The target was 4a-hydroxytetrahydrobiopterin dehydratase from Tautonia.

Target sequence: MAKLRDDEIQARLASIRGWEHLGDMLVRTWQFASARRALEFVVQARGVSDRIGHYPEVVLGFRTVRIELNSRADGGLTEKDFELAAELNALPDDR

Starting minibinder sequence: EIPGYTKLARFDFPKEAKDYADFLADELIRMARDAGFKIEVIIERRDLPNGRYIIDIYIKRLDAQ

A model of the two together, with the target as the first chain:
Amino acid sequence: MAKLRDDEIQARLASIRGWEHLGDMLVRTWQFASARRALEFVVQARGVSDRIGHYPEVVLGFRTVRIELNSRADGGLTEKDFELAAELNALPDDR
Amino acid sequence: EIPGYTKLARFDFPKEAKDYADFLADELIRMARDAGFKIEVIIERRDLPNGRYIIDIYIKRLDAQ
């Protein structure tokens, strides 16, 4: 899959609220009322990743989940990164 | 990479909070049991030069036929 140019990245960021472009990654952090809810979100995120066939780095903190998306094998961010970000935003987040 | 296991998440904790990863592993096992299946959890720790560390959590479903 072809890496996106910087102008393409900036245009697509508007469609994925809450995500930041940091270096060669898209990053978002969710906060939860409990460790159990954070883990439930991680399991749901894995299900989305399996359906799309694209896998983020998932970083757990204290009742938080930070997700980092990249397509390093393609040399930078691709459409799959934005597709996964949008799907993760669509997950129920009754935190 | 651990053959037969799925990497679920990474922890980025201060060194003093290492027991929290064990707590989350137990919670995962409890969540799986509540959903009607069993898992095995492996926690892999790697130390970083500046006194931080990475913890990777891997899971494998045990009650598949």

Every structure and every effect on binding described here was predicted computationally, not measured.

The first mutant carried D12N, in the binder's first strand, where Asp12 only grazed the target's Val59 and Leu60. It came out behind the starting design in the prediction, so that design remained the parent sequence, the one on which further mutations were made. The mutant could not be placed reliably on the target. Asparagine is about the size of aspartate but neutral, so the charge may have mattered, although such light contacts did not explain the loss.

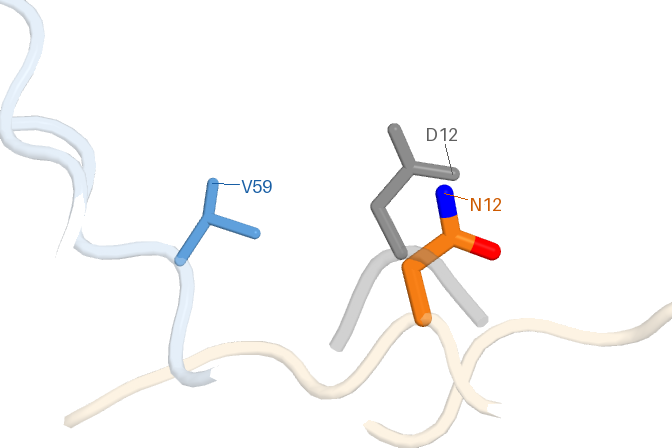
D12N beside the target's Val59, with the old side chain in gray, the new one in orange and the target in blue. Only one of the repeated predictions is pictured each time, with dashes for its possible hydrogen bonds; the text follows the consensus of the predictions, so the two can differ.

D22E lengthened an acidic side chain in the binder's first helix, at a position with no lasting contact with the target. The mutant ranked about level with the parent sequence and was not kept. Glu22 made no lasting contact either, which probably explains why this conservative change mattered so little.

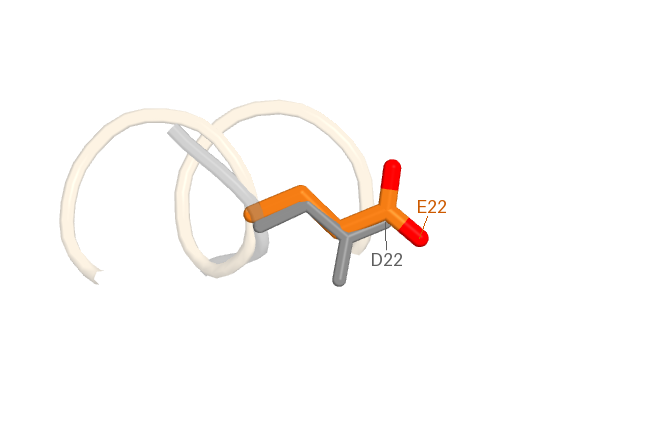
D22E, with no target residue near enough to be drawn.

The next mutant combined F11Y, L28R and D34Y. On the binder's first strand, Phe11 had rested against the target's Leu60. On its helix, Leu28 had touched the target's Leu39, and Asp34 had formed a salt bridge with the target's Arg36. Together the mutations were expected to reduce affinity sharply, and no trustworthy complex emerged. Putting a charged arginine against a hydrophobic leucine was a plausible cause, but this mutant could not separate the three effects.

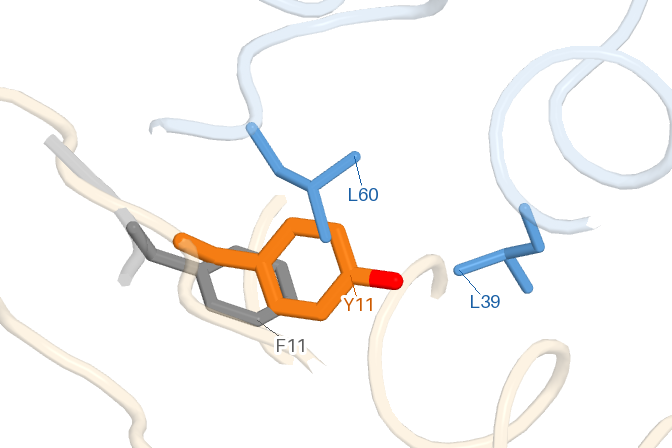
F11Y laid onto the parent's pose, with the target's Leu39 and Leu60.

K7M, F11V and L28D were tried together. The binder's Lys7, in the first strand, had made a backbone hydrogen bond to the target's Arg46 and a salt bridge with its Glu57, while Phe11 and Leu28 had met the target's Leu60 and Leu39, respectively. This mutant ranked worse than the parent sequence, and its position on the target was uncertain. Valine covers less surface than phenylalanine, and aspartate is costly to remove from water, so either could have contributed, as could the loss of the lysine's charge.

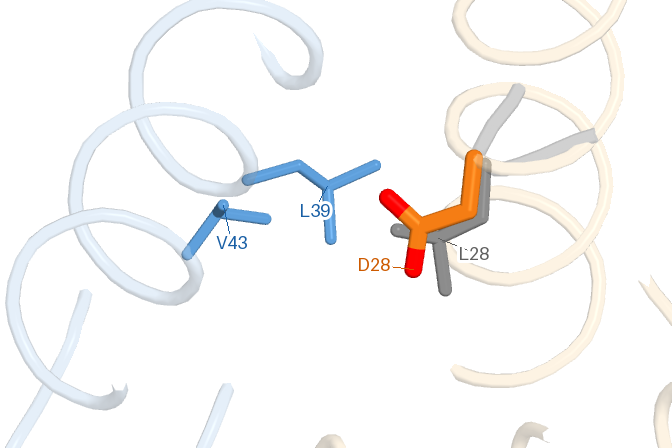
L28D laid onto the parent's pose, near the target's Leu39 and Val43.

A9N, R10S and F13L all fell in the binder's first strand. Ala9 had touched the target's Val58 and Leu60, and Phe13 its Gly61. The binder's Arg10 had paired its backbone with the target's Val58 and Leu60, while its side chain lay against the target's Glu57 and formed a salt bridge. The prediction put this mutant far behind, without a dependable binding mode. Strand pairing uses backbone atoms, but side chains influence how readily a segment stays extended and how it fits its neighbor, so the mutations may jointly have disturbed that pairing.

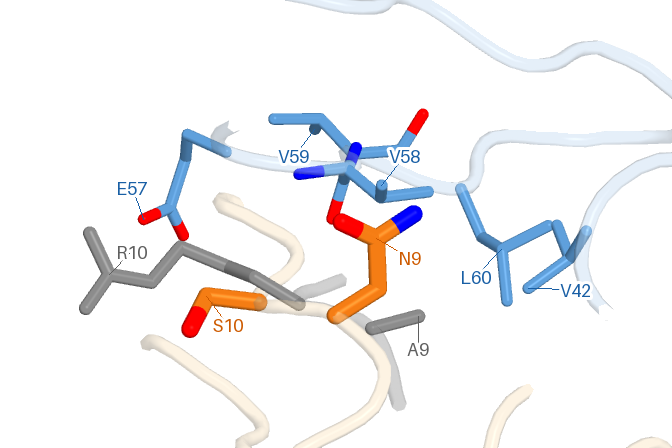
R10S and A9N laid onto the parent's pose, with the target's Val42, Glu57, Val58, Val59 and Leu60.

L28Q changed only the binder's helical leucine that lay against the target's Leu39. It was expected to reduce affinity. Gln28 merely brushed the target's Val43 and Arg46, and contacts shifted elsewhere: the binder's Thr6 and Leu8 gained contacts with the target's Arg46, and Phe11 reached the target's Leu39, while Arg10 lost its salt bridge. A polar amide was probably a poor substitute for leucine on this hydrophobic face of the target's helix.

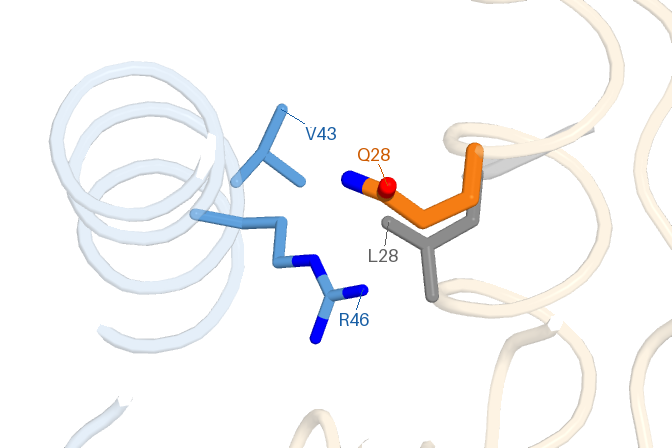
L28Q with the target's Val43 and Arg46, the old binder laid onto the new pose.

Another mutant brought together L8N, D12E and E27I. In the binder's strand, Leu8 had touched the target's Val42, and Asp12 had skimmed its Val59 and Leu60. In the binder's helix, Glu27 had formed a salt bridge with the target's Arg36 and leaned on its Leu39. The combination ranked far worse and yielded no reliable complex. Losing both a hydrophobic side chain and a charge pair could account for this, though no single mutation could be blamed.

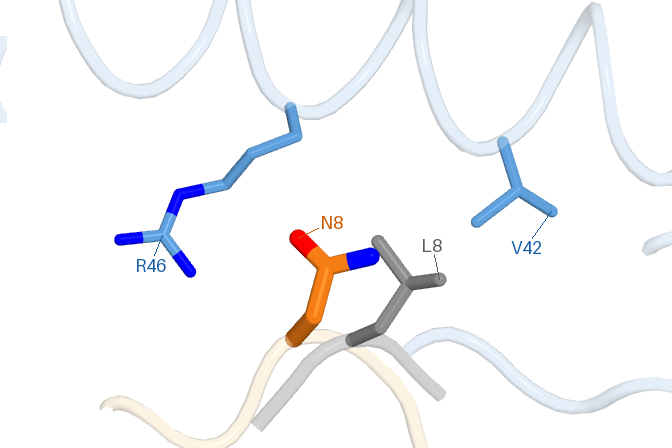
L8N laid onto the parent's pose, beside the target's Val42 and Arg46.

D34Q neutralized the binder's helical aspartate that had paired with the target's Arg36. Predicted affinity was essentially unchanged, and the parent sequence stayed. Gln34 had no persistent partner. Among other shifts, the binder's Thr6 and Leu8 gained contacts with the target's Arg46, and the binder's Arg30 came near the like-charged Arg36 of the target. The salt bridge seemed dispensable, as often happens when water competes for both charges.

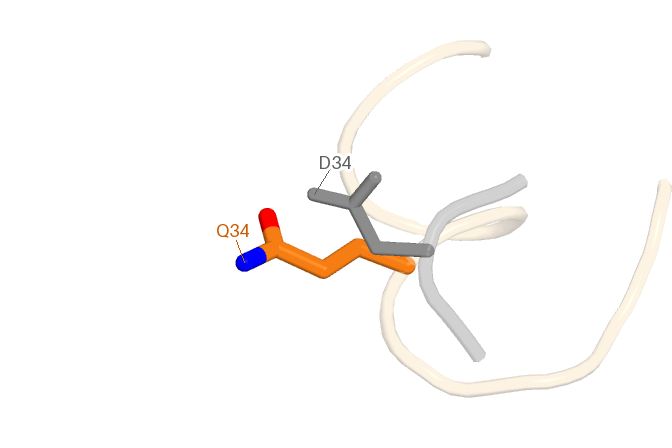
D34Q, with the old binder laid onto the new pose and no target residue close enough to show.

Y20F removed the hydroxyl from a tyrosine in the binder's helix that sat against the target's Ala35 and Phe62. This mutant came out far behind in the prediction and could not be positioned with confidence. Phenylalanine keeps the aromatic ring, so the packing contacts did not explain the result. The hydroxyl may have supported a polar interaction or the binder's own fold.

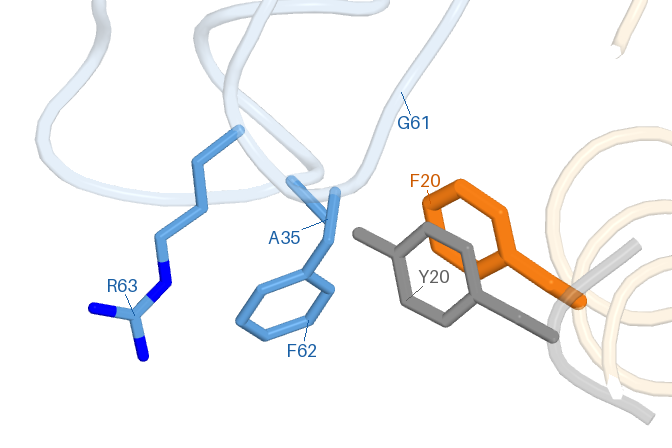
Y20F among the target's Ala35, Gly61, Phe62 and Arg63.

In L8K, lysine replaced the binder's strand leucine that had contacted the target's Val42. A large reduction in affinity was expected, and no convincing pose was found. The new charge would probably have been poorly accommodated beside that valine, with the target's positive Arg46 nearby. This agreed with the earlier mutant containing L8N, which also made the position polar.

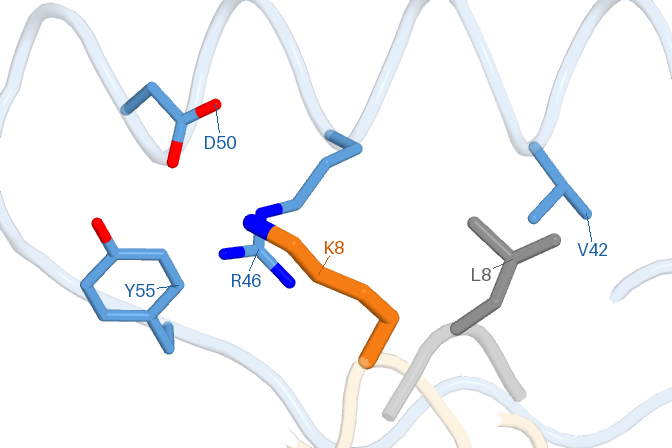
L8K laid onto the parent's pose, with the target's Val42, Arg46, Asp50 and Tyr55.

D34E kept the negative charge opposite the target's Arg36 but lengthened the binder's side chain by one carbon. The mutant came out roughly even in the prediction and was not carried forward. Glu34 preserved the salt bridge. Since neither keeping that bridge here nor losing it in D34Q had moved the ranking much, it probably contributed little.

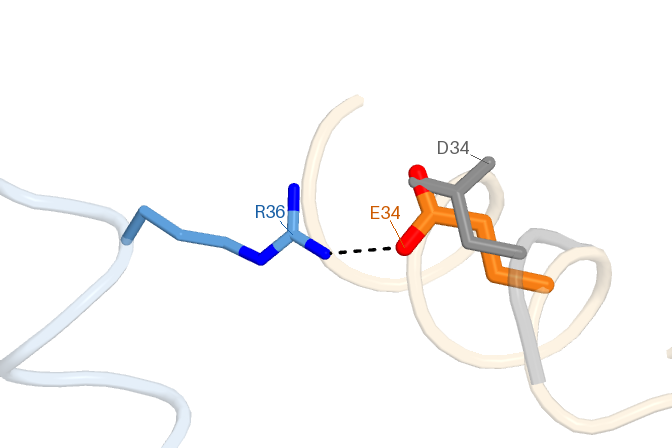
D34E opposite the target's Arg36.

K7E, F11Y and E27D came next. The binder's Lys7 had engaged the target's Arg46 and Glu57, Phe11 had touched the target's Leu60, and Glu27 had met the target's Arg36 and Leu39. The mutant ranked far worse than the parent sequence, with no credible placement. Reversing the charge at position 7 could have turned attraction to the target's Glu57 into repulsion. F11Y had now appeared in two heavily penalized mutants, but always in company, so its own effect was unknown.

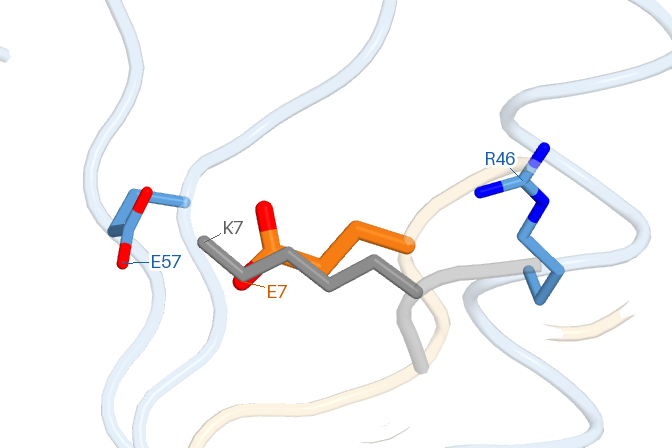
K7E with the target's Arg46 and Glu57.

F13R replaced the ring on the binder's first strand that had covered the target's Gly61. It fell behind the parent sequence in the prediction. Arg13 found no stable contact, although the binder's Phe11 now reached the target's Gly61 and its Leu24 reached the target's Leu60. Glycine leaves the backbone exposed, and a flat ring probably lay on that surface better than a flexible, charged chain could.

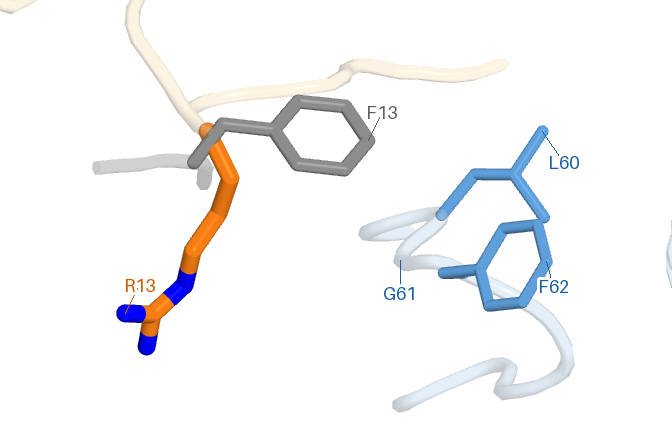
F13R beside the target's Leu60, Gly61 and Phe62.

G4P, F13N and I57A altered a loop, the first strand and the third strand of the binder. Of the old residues, only Phe13 had consistently touched the target, at Gly61. These mutations were expected to reduce affinity greatly, and the complex could not be modelled reliably. Loss of the ring may again have mattered, but proline restricts the backbone and alanine removes most of isoleucine's bulk, so the binder's fold may also have suffered.

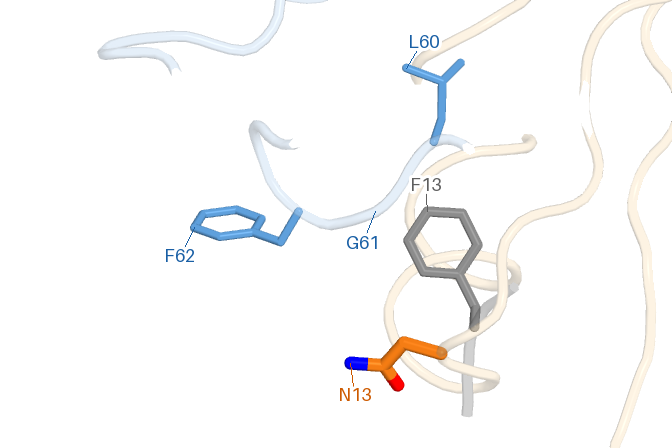
F13N laid onto the parent's pose, with the target's Leu60, Gly61 and Phe62.

L28R was then tested alone, replacing the binder's leucine next to the target's Leu39. It ranked far worse and left the binding mode unresolved. This mutation was therefore sufficient for a large loss without F11Y or D34Y. Every mutant with glutamine, aspartate or arginine here had fallen behind, suggesting that this part of the target needed a nonpolar partner.

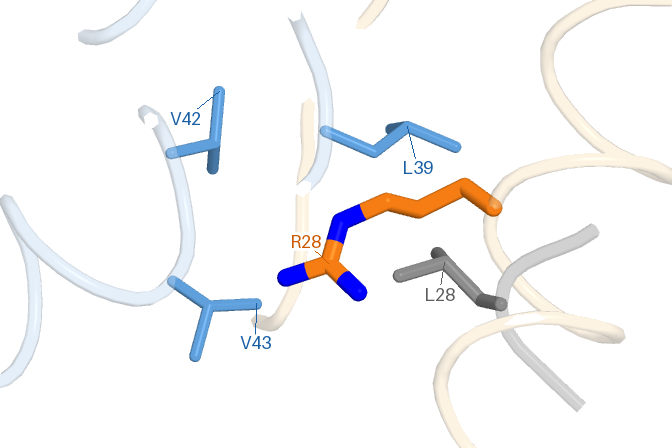
L28R laid onto the parent's pose, facing the target's Leu39, Val42 and Val43.

M31A shortened a methionine in the binder's helix that had stretched across the target's Arg36, Leu39 and Glu40. The mutant came out ahead in the prediction and became the parent sequence. Ala31 sat against the target's Glu40 and Val43. The binder's Phe37 also reached that valine, and its Thr6 and Leu8 engaged the target's Arg46, while its Arg10 lost the salt bridge with the target's Glu57. The smaller side chain may have let the binder settle differently in this sequence context, although several of those shifts had also appeared in mutants that brought no gain.

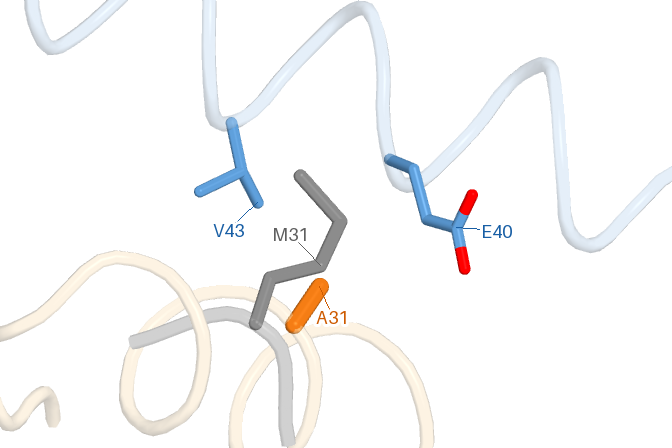
M31A with the target's Glu40 and Val43, the old binder laid onto the new pose.

On that background, Y5N changed a binder loop residue that had no regular contact with the target. It was expected to enhance affinity greatly, and it joined M31A in the parent sequence. Asn5 had no regular contact either, but packing changed elsewhere. The binder's Phe11, Leu24 and Leu28 gained contacts with the target's Leu39, Ala35 and Val42, respectively. Meanwhile, the binder's Leu24 and Glu27 left the target's Leu39, and its Ala9 left the target's Val58. Direct contacts did not explain the gain, which may have come from an altered loop shape or seating of the binder.

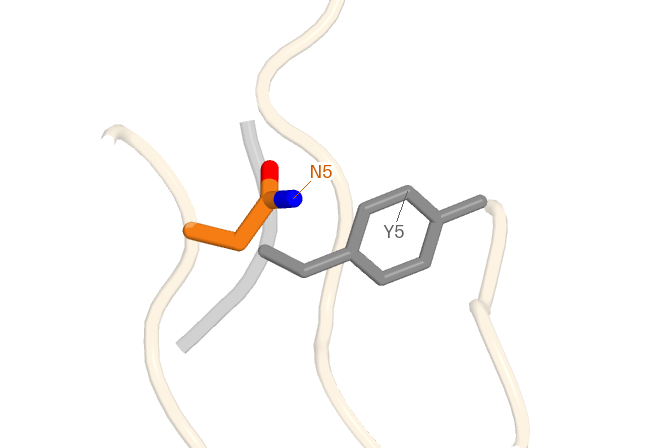
Y5N, with the old binder laid onto the new pose and no target residue within drawing range.

L24F enlarged a residue of the binder's helix that now touched the target's Ala35. The ranking hardly moved, so leucine was retained. Phe24 reached the target's Ala35, Leu39 and Leu60, but the binder's Phe11 lost its contact with that same Leu39. One hydrophobic contact may simply have displaced another.

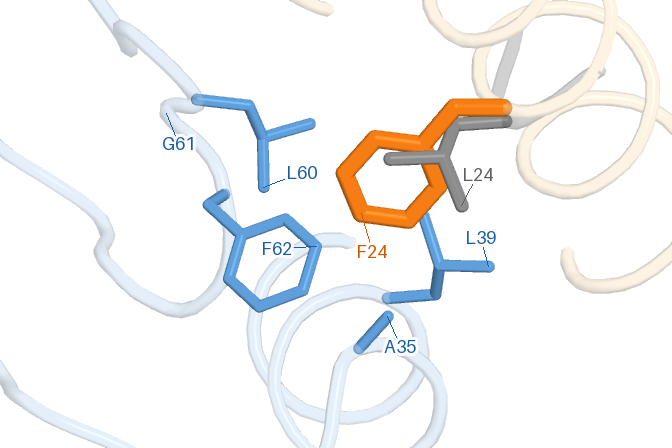
L24F with the target's Ala35, Leu39, Leu60, Gly61 and Phe62.

K7M, A31M and I59L were introduced together. The binder's Lys7 had held its backbone hydrogen bond to the target's Arg46 and its salt bridge with the target's Glu57. Ala31 by now only grazed the target's Val43, and Ile59, in the binder's third strand, lay against the target's Arg46. The mutant ranked better than the parent sequence, and all three mutations were kept.

Met7 nestled against the target's Arg46, Pro56 and Val58, the restored Met31 covered the target's Leu39, Glu40 and Val43, and Leu59 made a backbone hydrogen bond to the target's Arg46. The binder's Leu8 left that arginine and gained a backbone pairing with the target's Pro56, while its Ile2 and Asn5 reached the target's Glu57 and Tyr55. Longer strand pairing and added nonpolar packing plausibly outweighed the lost salt bridge, but no mutation could be credited alone. Context probably mattered, since K7M had earlier been part of a losing mutant and removing Met31 had once helped.

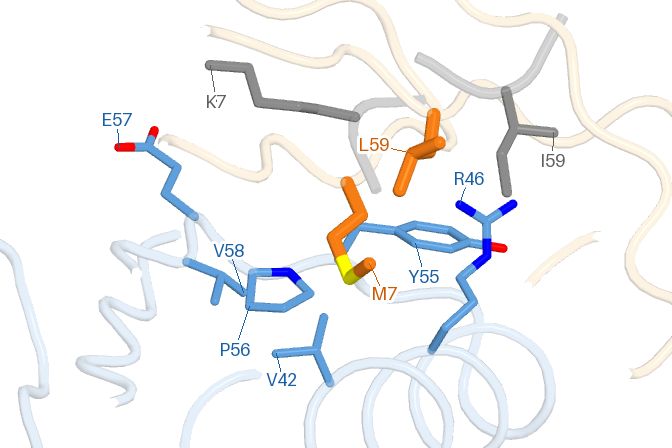
K7M and I59L with the target's Val42, Arg46, Tyr55, Pro56, Glu57 and Val58.

That mutant was the best design overall. It ranked far better than the start and had a confidently predicted interface. Because position 31 had returned to methionine, its net mutations were Y5N, K7M and I59L.

Final sequence: EIPGNTMLARFDFPKEAKDYADFLADELIRMARDAGFKIEVIIERRDLPNGRYIIDIYLKRLDAQ

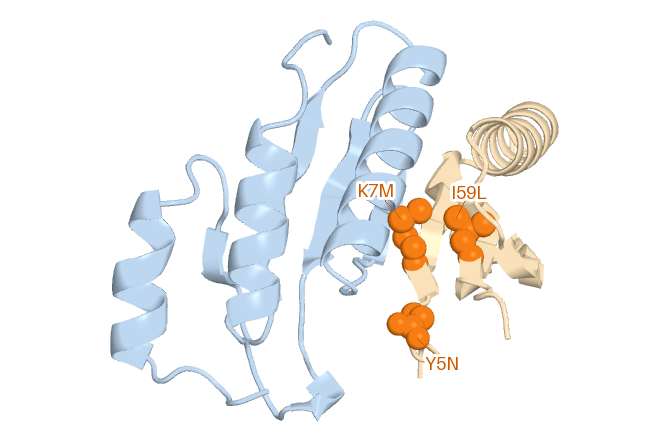
The whole final complex, with the target in pale blue, the binder in pale orange and the side chains changed by Y5N, K7M and I59L as orange spheres.

The predictions favored a binder that paired a strand with the target's backbone and laid a helix against the neighboring hydrophobic surface. The binder's Leu8, Arg10 and Asp12 supplied the backbone hydrogen bonds, to the target's Pro56, Val58 and Leu60. Along that strand, single mutations supported a nonpolar residue at position 8, aspartate over asparagine at 12, and an aromatic ring over arginine at 13, by the target's Gly61 and Phe62. The binder's Met7 and Phe11 added hydrophobic packing, though neither position was tested alone.

On the binder's helix, the predictions favored tyrosine at position 20 against the target's Phe62, and leucine at 28 against its Leu39 and Val42. Binder position 31 accepted alanine or methionine depending on context, 24 tolerated a larger ring, and 22 and 34 were indifferent to the changes tried. In the binder's loop, asparagine was strongly preferred to tyrosine at position 5, for reasons that remained unclear. The clearest changes to avoid were removing the hydroxyl of the binder's Tyr20 and placing charged or polar side chains at its positions 8, 13 and 28.